# Side-chain swaps against a Streptomyces winged helix-turn-helix protein

The surface our minibinder covers is one face of a long helix near the end of a winged helix-turn-helix domain-containing protein from Streptomyces. It offers a hydrophobic stripe bordered by charged side chains. All structures and binding effects here are computed predictions and may be mistaken.

Target: MNEKIADDLQRDIETGKYEPGTKLPAVRTIAERFGVAPGTATKALQLLAQRGVVRPDSTRGYFVRAQPERQAQTEPSAEFTAIMQQIETIRAHLTRLDERLQEVEQARRSD

Starting binder, with two helices: SERERQEARDVRQRKRQVAELKDALDRWEAAVRADDHRQMAKYPSLAFKKHSDFVVFSARVIASQ

Co-folded model of the target and the binder:
């Protein structure tokens, strides 16, 4: 559960709902949004900190990092890998559609 | 016959649409490679906004996620 919440919050950060360098909503607000106990929301924020997406600031809360920690120069990110796999899947479907359209043309010609 | 001519026009139109989507996919791939973390979530919608067949991606392929 807390991992799913962390994934959702990370997606919000990556899509620009929370700008880099800004403070995330309070734990209570996050818990209310996801319908969970505050302790679960806290665990989700701790996961985000472990991932390097946010940084804890004393007891004031969590801030979105201005620079993603996953900027390891030669290491492909999990998001990059997933998107490239999705692109290849889509490309294969388009190629298959093109082949089916060619078959329709050939079948009509062969009549 | 009129039906046969219409079907031939439909097939040509669909082949054109596939070619346009392949080109958009190539542009999306290039954008992802150029910016592998900040732009990834934005480019699927940007790359395919111009195509009336954007639903082709969402209904069949993207839903498999």
């Amino acid at each position: 559960m807390n991992e799913k919440i962390a994934d959702d919050l990370q997606r919000d950060i990556e899509t620009g709902k929370y700008e880099p360098g800004t403070k995330l909503p309070a734990v209570r607000t996050i818990a209310e949004r996801f319908g969970v106990a505050p302790g679960t929301a806290t665990k989700a924020l701790q996961l985000l900190a472990q991932r390097g997406v946010v940084r804890p600031d004393s007891t004031r809360g969590y801030f979105v990092r201005a620079q993603p920690e996953r900027q390891a120069q030669t290491e492909p990110s999990a998001e990059f890998t997933a998107i490239m796999q999705q692109i290849e899947t889509i490309r294969a479907h388009l190629t298959r559609l093109d082949e089916r359209l060619q078959e329709v043309e050939q079948a009509r010609r062969s009549d | 016959s009129e039906r046969e001519r219409q079907e031939a026009r439909d097939v040509r139109q669909r082949k054109r649409q596939v070619a346009e989507l392949k080109d958009a996919l190539d542009r999306w791939e290039a954008a992802v490679r150029a910016d592998d973390h900040r732009q990834m979530a934005k480019y699927p919608s940007l790359a395919f906004k111009k195509h009336s067949d954007f639903v082709v991606f969402s209904a069949r392929v993207i839903a498999s996620q």

Each candidate is built on and compared with the baseline, the best design so far. Swapped residues belong to the binder, and the partners they touch belong to the target.

## Glu4Asp/Trp28Ile/Val56Asn

What happens with these swaps together? Trp28 rests on the target's Ile83 and Ile87, Glu4 grazes Arg108, and Val56 has no lasting partner.

Result: The candidate ranks lower, with no reliable placement. Losing the broad indole ring may matter, but its effect is not isolated.

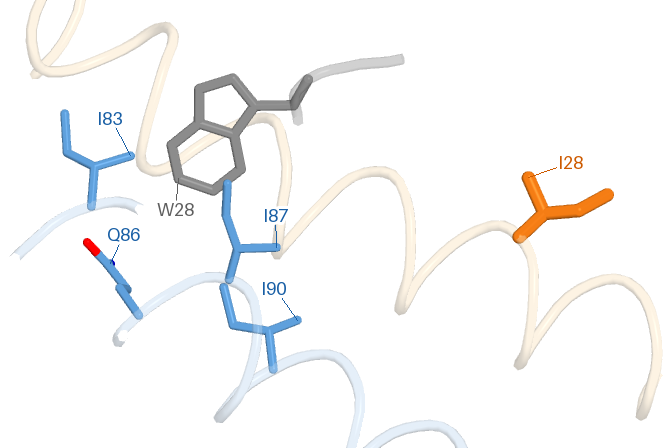
Trp28Ile by target Ile83, Gln86, Ile87 and Ile90, with the old side chain gray, the new orange and target residues blue. Each close-up shows one of several predicted models, with close polar atoms joined by dashes; the text counts only contacts that most of the models share.

## Asp35Asn/His37Arg/Ser58Ala

Do positions without steady target contacts matter? Asp35, His37 and Ser58 all fit that description.

Result: The ranking is essentially unchanged, and the baseline stays. The binder shifts, bringing Arg37 against target Glu14 and binder Phe54 against Ile90, to no net benefit.

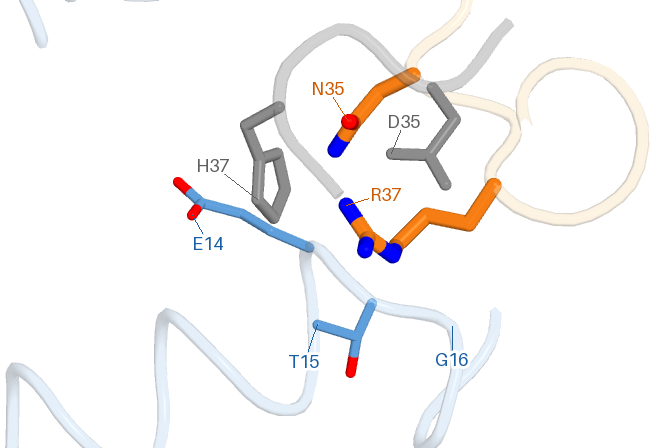
His37Arg and Asp35Asn, with target Glu14, Thr15 and Gly16.

## Leu25Phe/Val32Tyr/Asp36Ile

How do aromatic rings suit the stripe? Leu25 touches Ile87, Ile90 and Arg91, while Val32 touches Phe80, Ile83 and Met84. Asp36 lacks a regular partner.

Result: This is expected to be a weaker binder, and its docking is uncertain. Crowding by the rings is one possible cause.

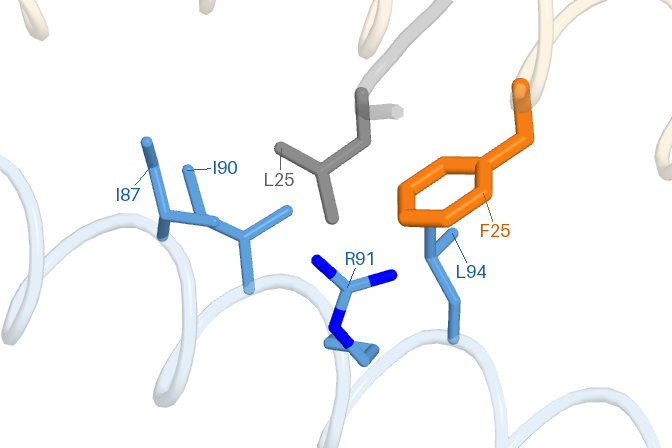
Leu25Phe by target Ile87, Ile90, Arg91 and Leu94.

## Leu25Met/Trp28Val/Arg33Trp

Can the hydrophobic bulk be redistributed? Leu25 and Trp28 share target Ile87, and Arg33 only brushes Phe80 and Met84.

Result: The swaps are predicted to destabilize the complex, and no convincing pose emerges. Valine probably covers less than tryptophan, though any swap could be responsible.

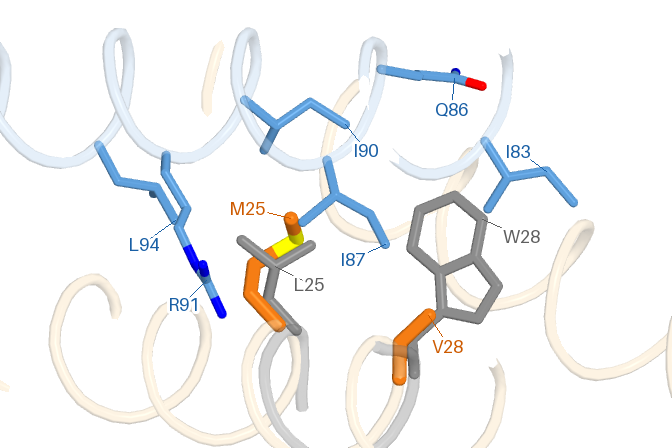
Leu25Met and Trp28Val, with target Ile83, Ile87, Ile90 and Arg91.

## Glu4Asp/Arg14Tyr/His37Glu

What does a more negative binder do? Arg14 lies against Leu101, Glu4 skims Arg108, and His37 has no steady partner.

Result: It ranks lower and finds no dependable pose. Removing positive charge near the target's acidic residues may contribute.

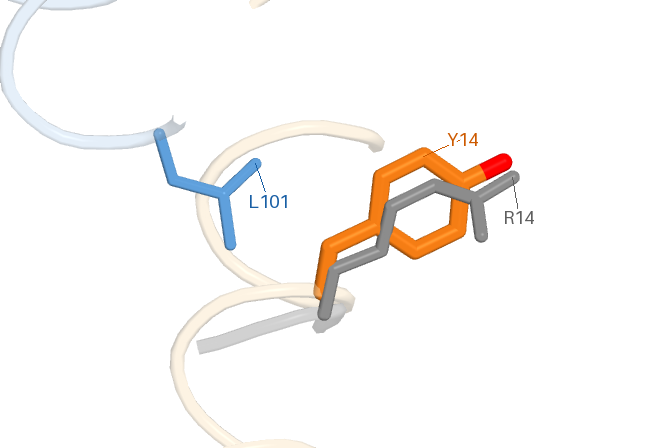
Arg14Tyr beside target Leu101.

## His37Arg/Pro44Ala/Ser58Ala

What if Pro44Ala accompanies two swaps seen earlier? None of the old residues, all in the second helix, holds a target contact.

Result: This candidate is expected to be a much stronger binder and becomes the baseline. In a shifted pose, Ala58 meets Leu97 and Leu101, Arg37 forms a salt bridge with Glu79, and binder Arg14 bridges to Asp98 and Glu105. Binder Glu7 and Lys15 lose their bridges.

Ala44 has no steady partner, but replacing proline may regularize the helix. That is an inference: the earlier, neutral combination also carried Asp35Asn, so no swap earns sole credit.

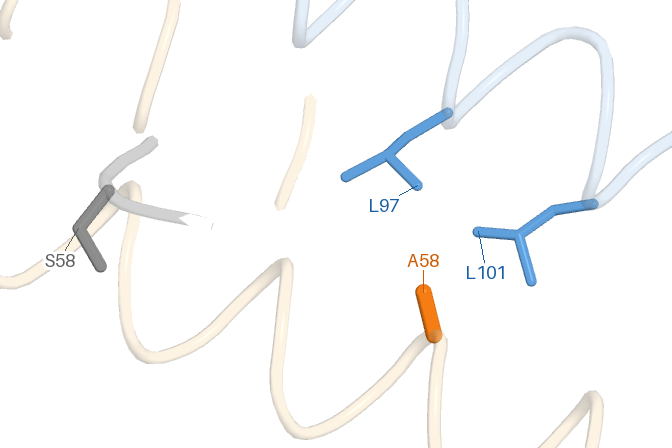
Ser58Ala beside target Leu97 and Leu101.

## Trp28Asp/Arg38Asn/Val55Thr

How does the interface take these polar replacements? Trp28 covers Ile83 and Ile87, Val55 grazes His93 and Leu97, and Arg38 has no settled contact.

Result: The candidate ranks far lower, with its position unresolved. A carboxylate against isoleucines is a plausible culprit, though the other swaps may share the blame.

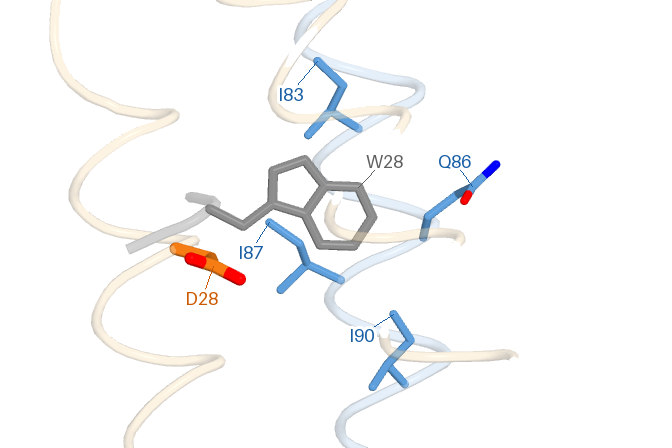
Trp28Asp by target Ile83, Gln86, Ile87 and Ile90.

## Leu25Phe

What does this swap do alone? Leu25 now sits against Ile90 and Arg91.

Result: It is predicted to destabilize the complex sharply. Phe25 keeps both partners and reaches Leu94, but binder Val18 loses Leu94 and binder Leu21 loses Ile90. The ring seems to gain contact at its neighbors' expense.

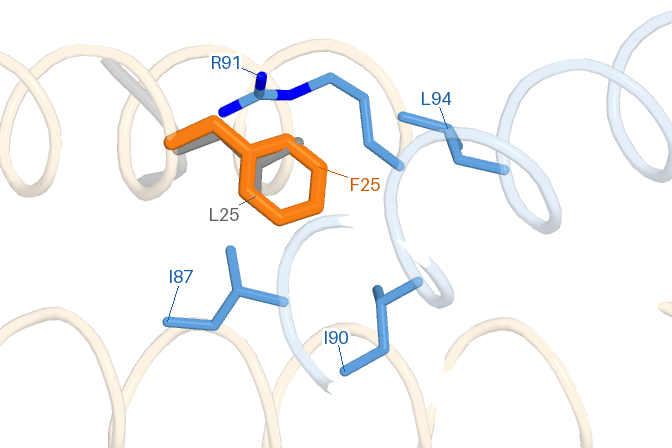
Leu25Phe among target Ile87, Ile90, Arg91 and Leu94.

## Arg14Met

Can an uncharged chain stand in for arginine? Arg14 pairs with Asp98 and Glu105 while leaning on Leu101.

Result: A much weaker binder is expected. Met14 retains only Leu101, and the pose moves. Binder Lys15 picks up a bridge to Glu105, apparently a poor substitute for arginine's bridges.

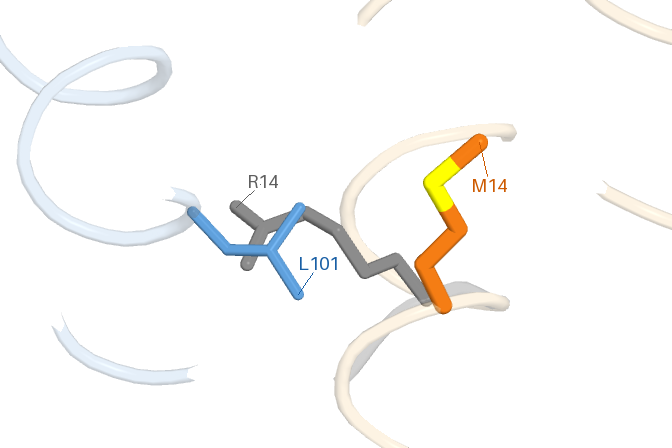
Arg14Met beside target Leu101.

## Lys22Phe/Leu25Glu/Arg37Asn

What comes of rearranging the charges? Lys22 touches Leu94, Leu25 touches Ile90 and Arg91, and Arg37 pairs with Glu79.

Result: The candidate ranks far lower. Phe22 keeps Leu94 and Glu25 gains a bridge to Arg91, while Asn37 lets go of Glu79. Placing a charge against Ile90 may cost more than the new bridge returns, but the effects are entangled.

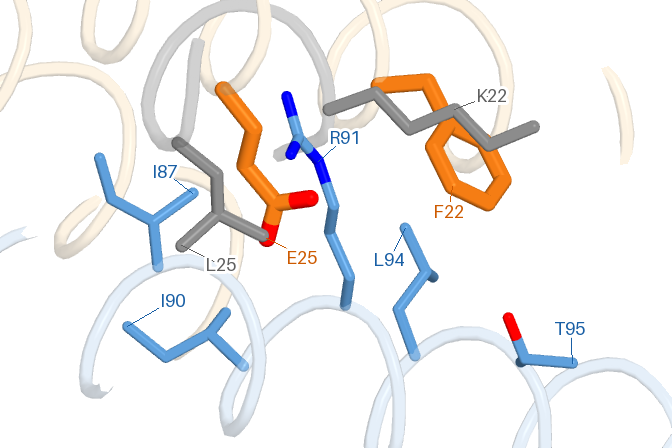
Leu25Glu and Lys22Phe, with target Ile90, Arg91 and Leu94.

## Phe48Leu

Does this position need a ring? Phe48, in the second helix, rests on Ile90.

Result: The swap is predicted to stabilize the complex, and it joins the baseline. Leu48 only brushes Gln86 and Ile90, but binder Trp28 gains Gln86, Val32 gains Met84, and Arg14 gains Gln102. The Leu21 contact with Ile90 and the Arg37 bridge disappear. Perhaps the smaller side chain lets the first helix settle more comfortably.

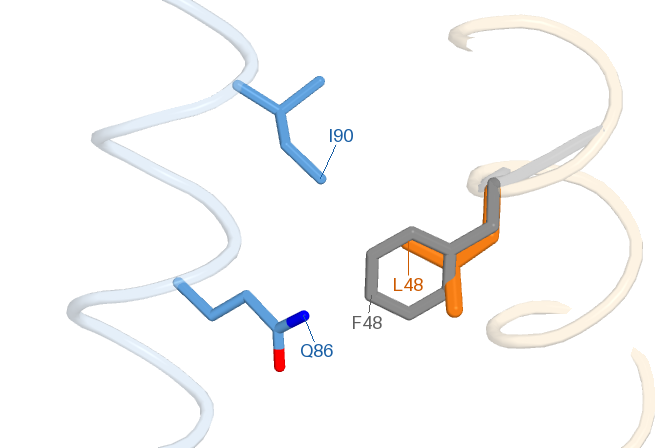
Phe48Leu beside target Gln86 and Ile90.

## Glu7Gln/Val32Phe/Val61Leu

What happens when both valines grow and Glu7 loses its charge? Val32 meets Phe80, Ile83 and Met84, Val61 meets Leu101, and Glu7 meets Arg108.

Result: This candidate ranks much lower. Each new residue keeps the old partners, but binder Trp28 loses Gln86 and Ile62 loses Arg100. Contacts appear with target Pro20, Phe63 and Ala66, outside the long helix. Extra bulk may disturb the seating, though the cause is unclear.

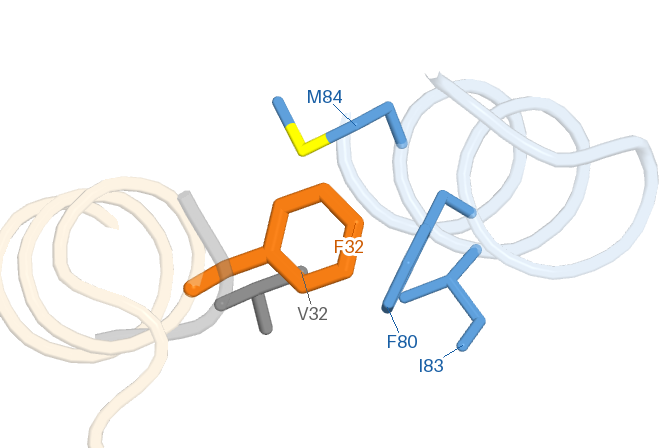
Val32Phe against target Phe80, Ile83 and Met84.

## Val55Pro

How much does a marginal contact position matter? Val55 just reaches His93 and Leu97.

Result: Predicted binding is far weaker, with no trustworthy pose. Proline lacks the backbone hydrogen that helices use for bonding, so it probably distorts the second helix.

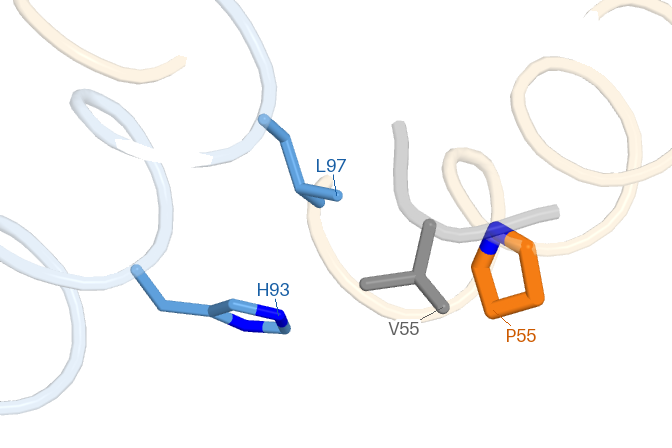
Val55Pro near target His93 and Leu97.

## Arg14His

Can histidine do arginine's job? Arg14 bridges to Asp98 and Glu105 and also touches Leu101 and Gln102.

Result: The swap is predicted to destabilize the complex greatly. Like methionine, histidine keeps only Leu101. Shorter than arginine and mostly neutral, it seems unable to engage the acids.

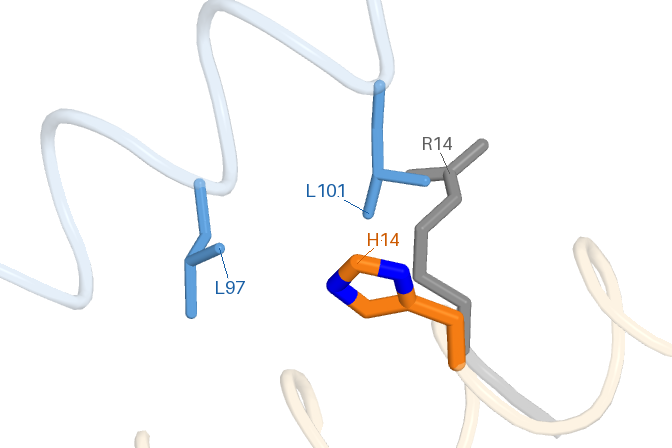
Arg14His by target Leu97 and Leu101.

## Val18Arg

What does another arginine do nearby? Val18 lies against Leu94 and Asp98.

Result: The candidate ranks about level and is not carried forward. Arg18 keeps both partners and forms a bridge with Asp98, which binder Phe54 now touches too. Binder Lys22 loses Leu94, so gains and losses may cancel.

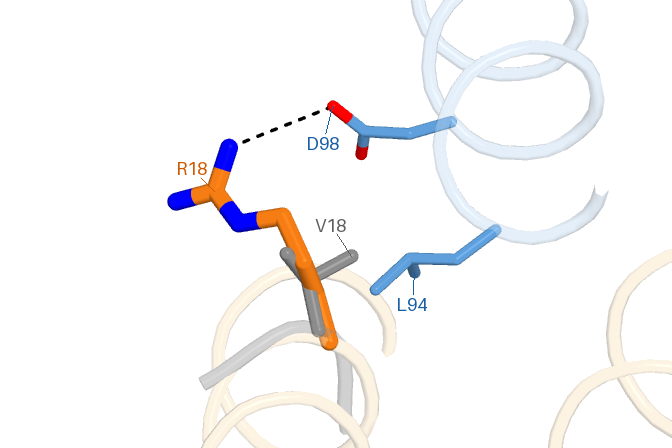
Val18Arg with target Leu94 and Asp98.

## Phe54Leu

Does this position need its ring? Phe54 spans Leu94, Leu97 and Leu101.

Result: The candidate is expected to be a far weaker binder. Leu54 reaches only Leu97, the pose shifts, and binder Trp28 leaves Ile83 and Gln86. The ring's breadth appears necessary to cover this leucine patch.

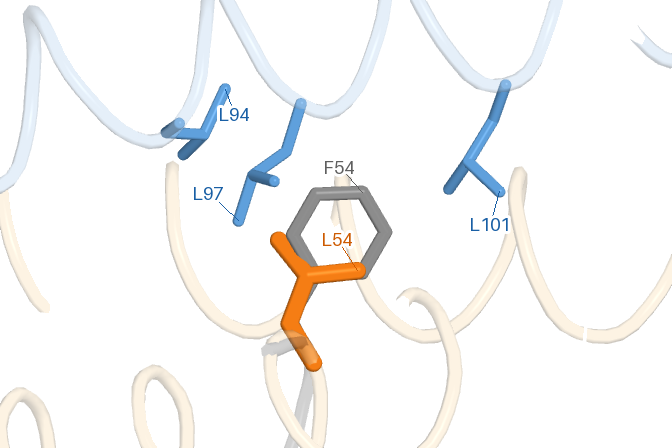
Phe54Leu by target Leu94, Leu97 and Leu101.

## Glu29Asp

What difference does one methylene make? Glu29 touches Met84 and pairs with Arg91, close to the like-charged Glu88.

Result: It ranks lower. Asp29 keeps the bridge and escapes Glu88 but loses Met84. Binder Asp26 also loses its Arg91 bridge, and Leu25 loses Ile90. Glutamate's reach seems worth the nearby repulsion.

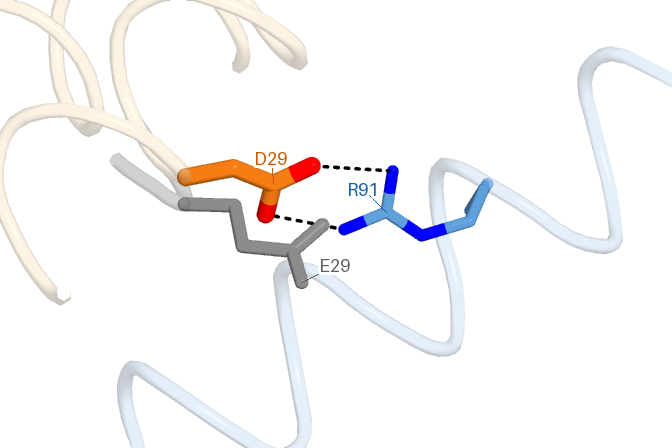
Glu29Asp beside target Arg91.

## Leu21Arg

Can a long, charged chain replace this leucine? Leu21 sits against Leu94.

Result: The candidate ranks far lower and has no credible docking position. A charge here probably disrupts hydrophobic packing, either against the target or within the binder.

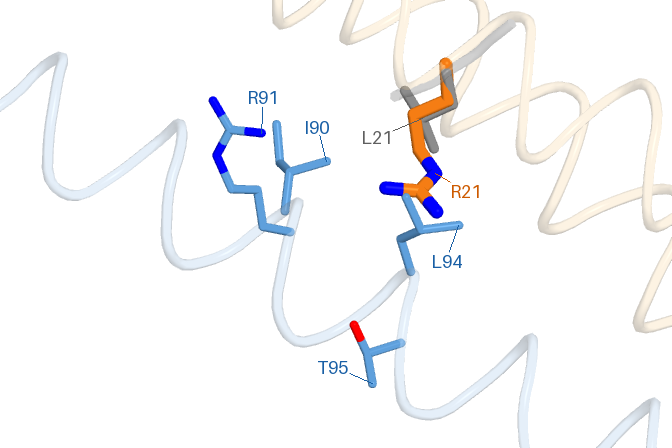
Leu21Arg near target Ile90, Arg91, Leu94 and Thr95.

## The resulting design

The best design carries His37Arg/Pro44Ala/Phe48Leu/Ser58Ala. It ranks far higher than the start, and its interface is predicted with confidence.

Final binder: SERERQEARDVRQRKRQVAELKDALDRWEAAVRADDRRQMAKYASLALKKHSDFVVFAARVIASQ

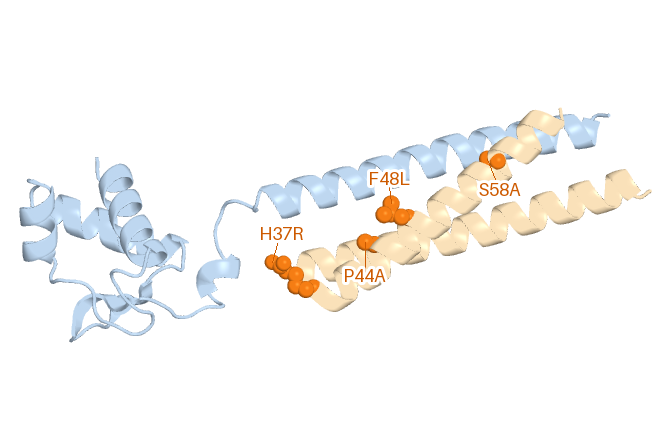
The final complex, with the target pale blue, the binder pale orange and changed side chains as orange spheres.

## What this target wants

The predictions favor hydrophobic side chains of well-matched size along the stripe. Binder Leu21 and Leu25 cover target Leu94 and Ile90, while Phe54 spans Leu94, Leu97 and Leu101, with little Ala58 alongside. Trp28 and Val32 cover the stretch from Phe80 to Ile87, although they were only changed in combinations. At binder position 48, leucine is preferred to phenylalanine.

At the edges, the predictions favor long, charged side chains: binder Arg14 for target Asp98 and Glu105, and binder Glu29, supported by Asp26, for Arg91. Position 18 accepts valine or arginine.

They disfavor a ring at binder position 25, a charge at 21, a smaller side chain at 54, neutral replacements at 14 and proline within the second helix. An added contact or salt bridge is not enough by itself, since the favored designs also keep the neighboring residues well seated.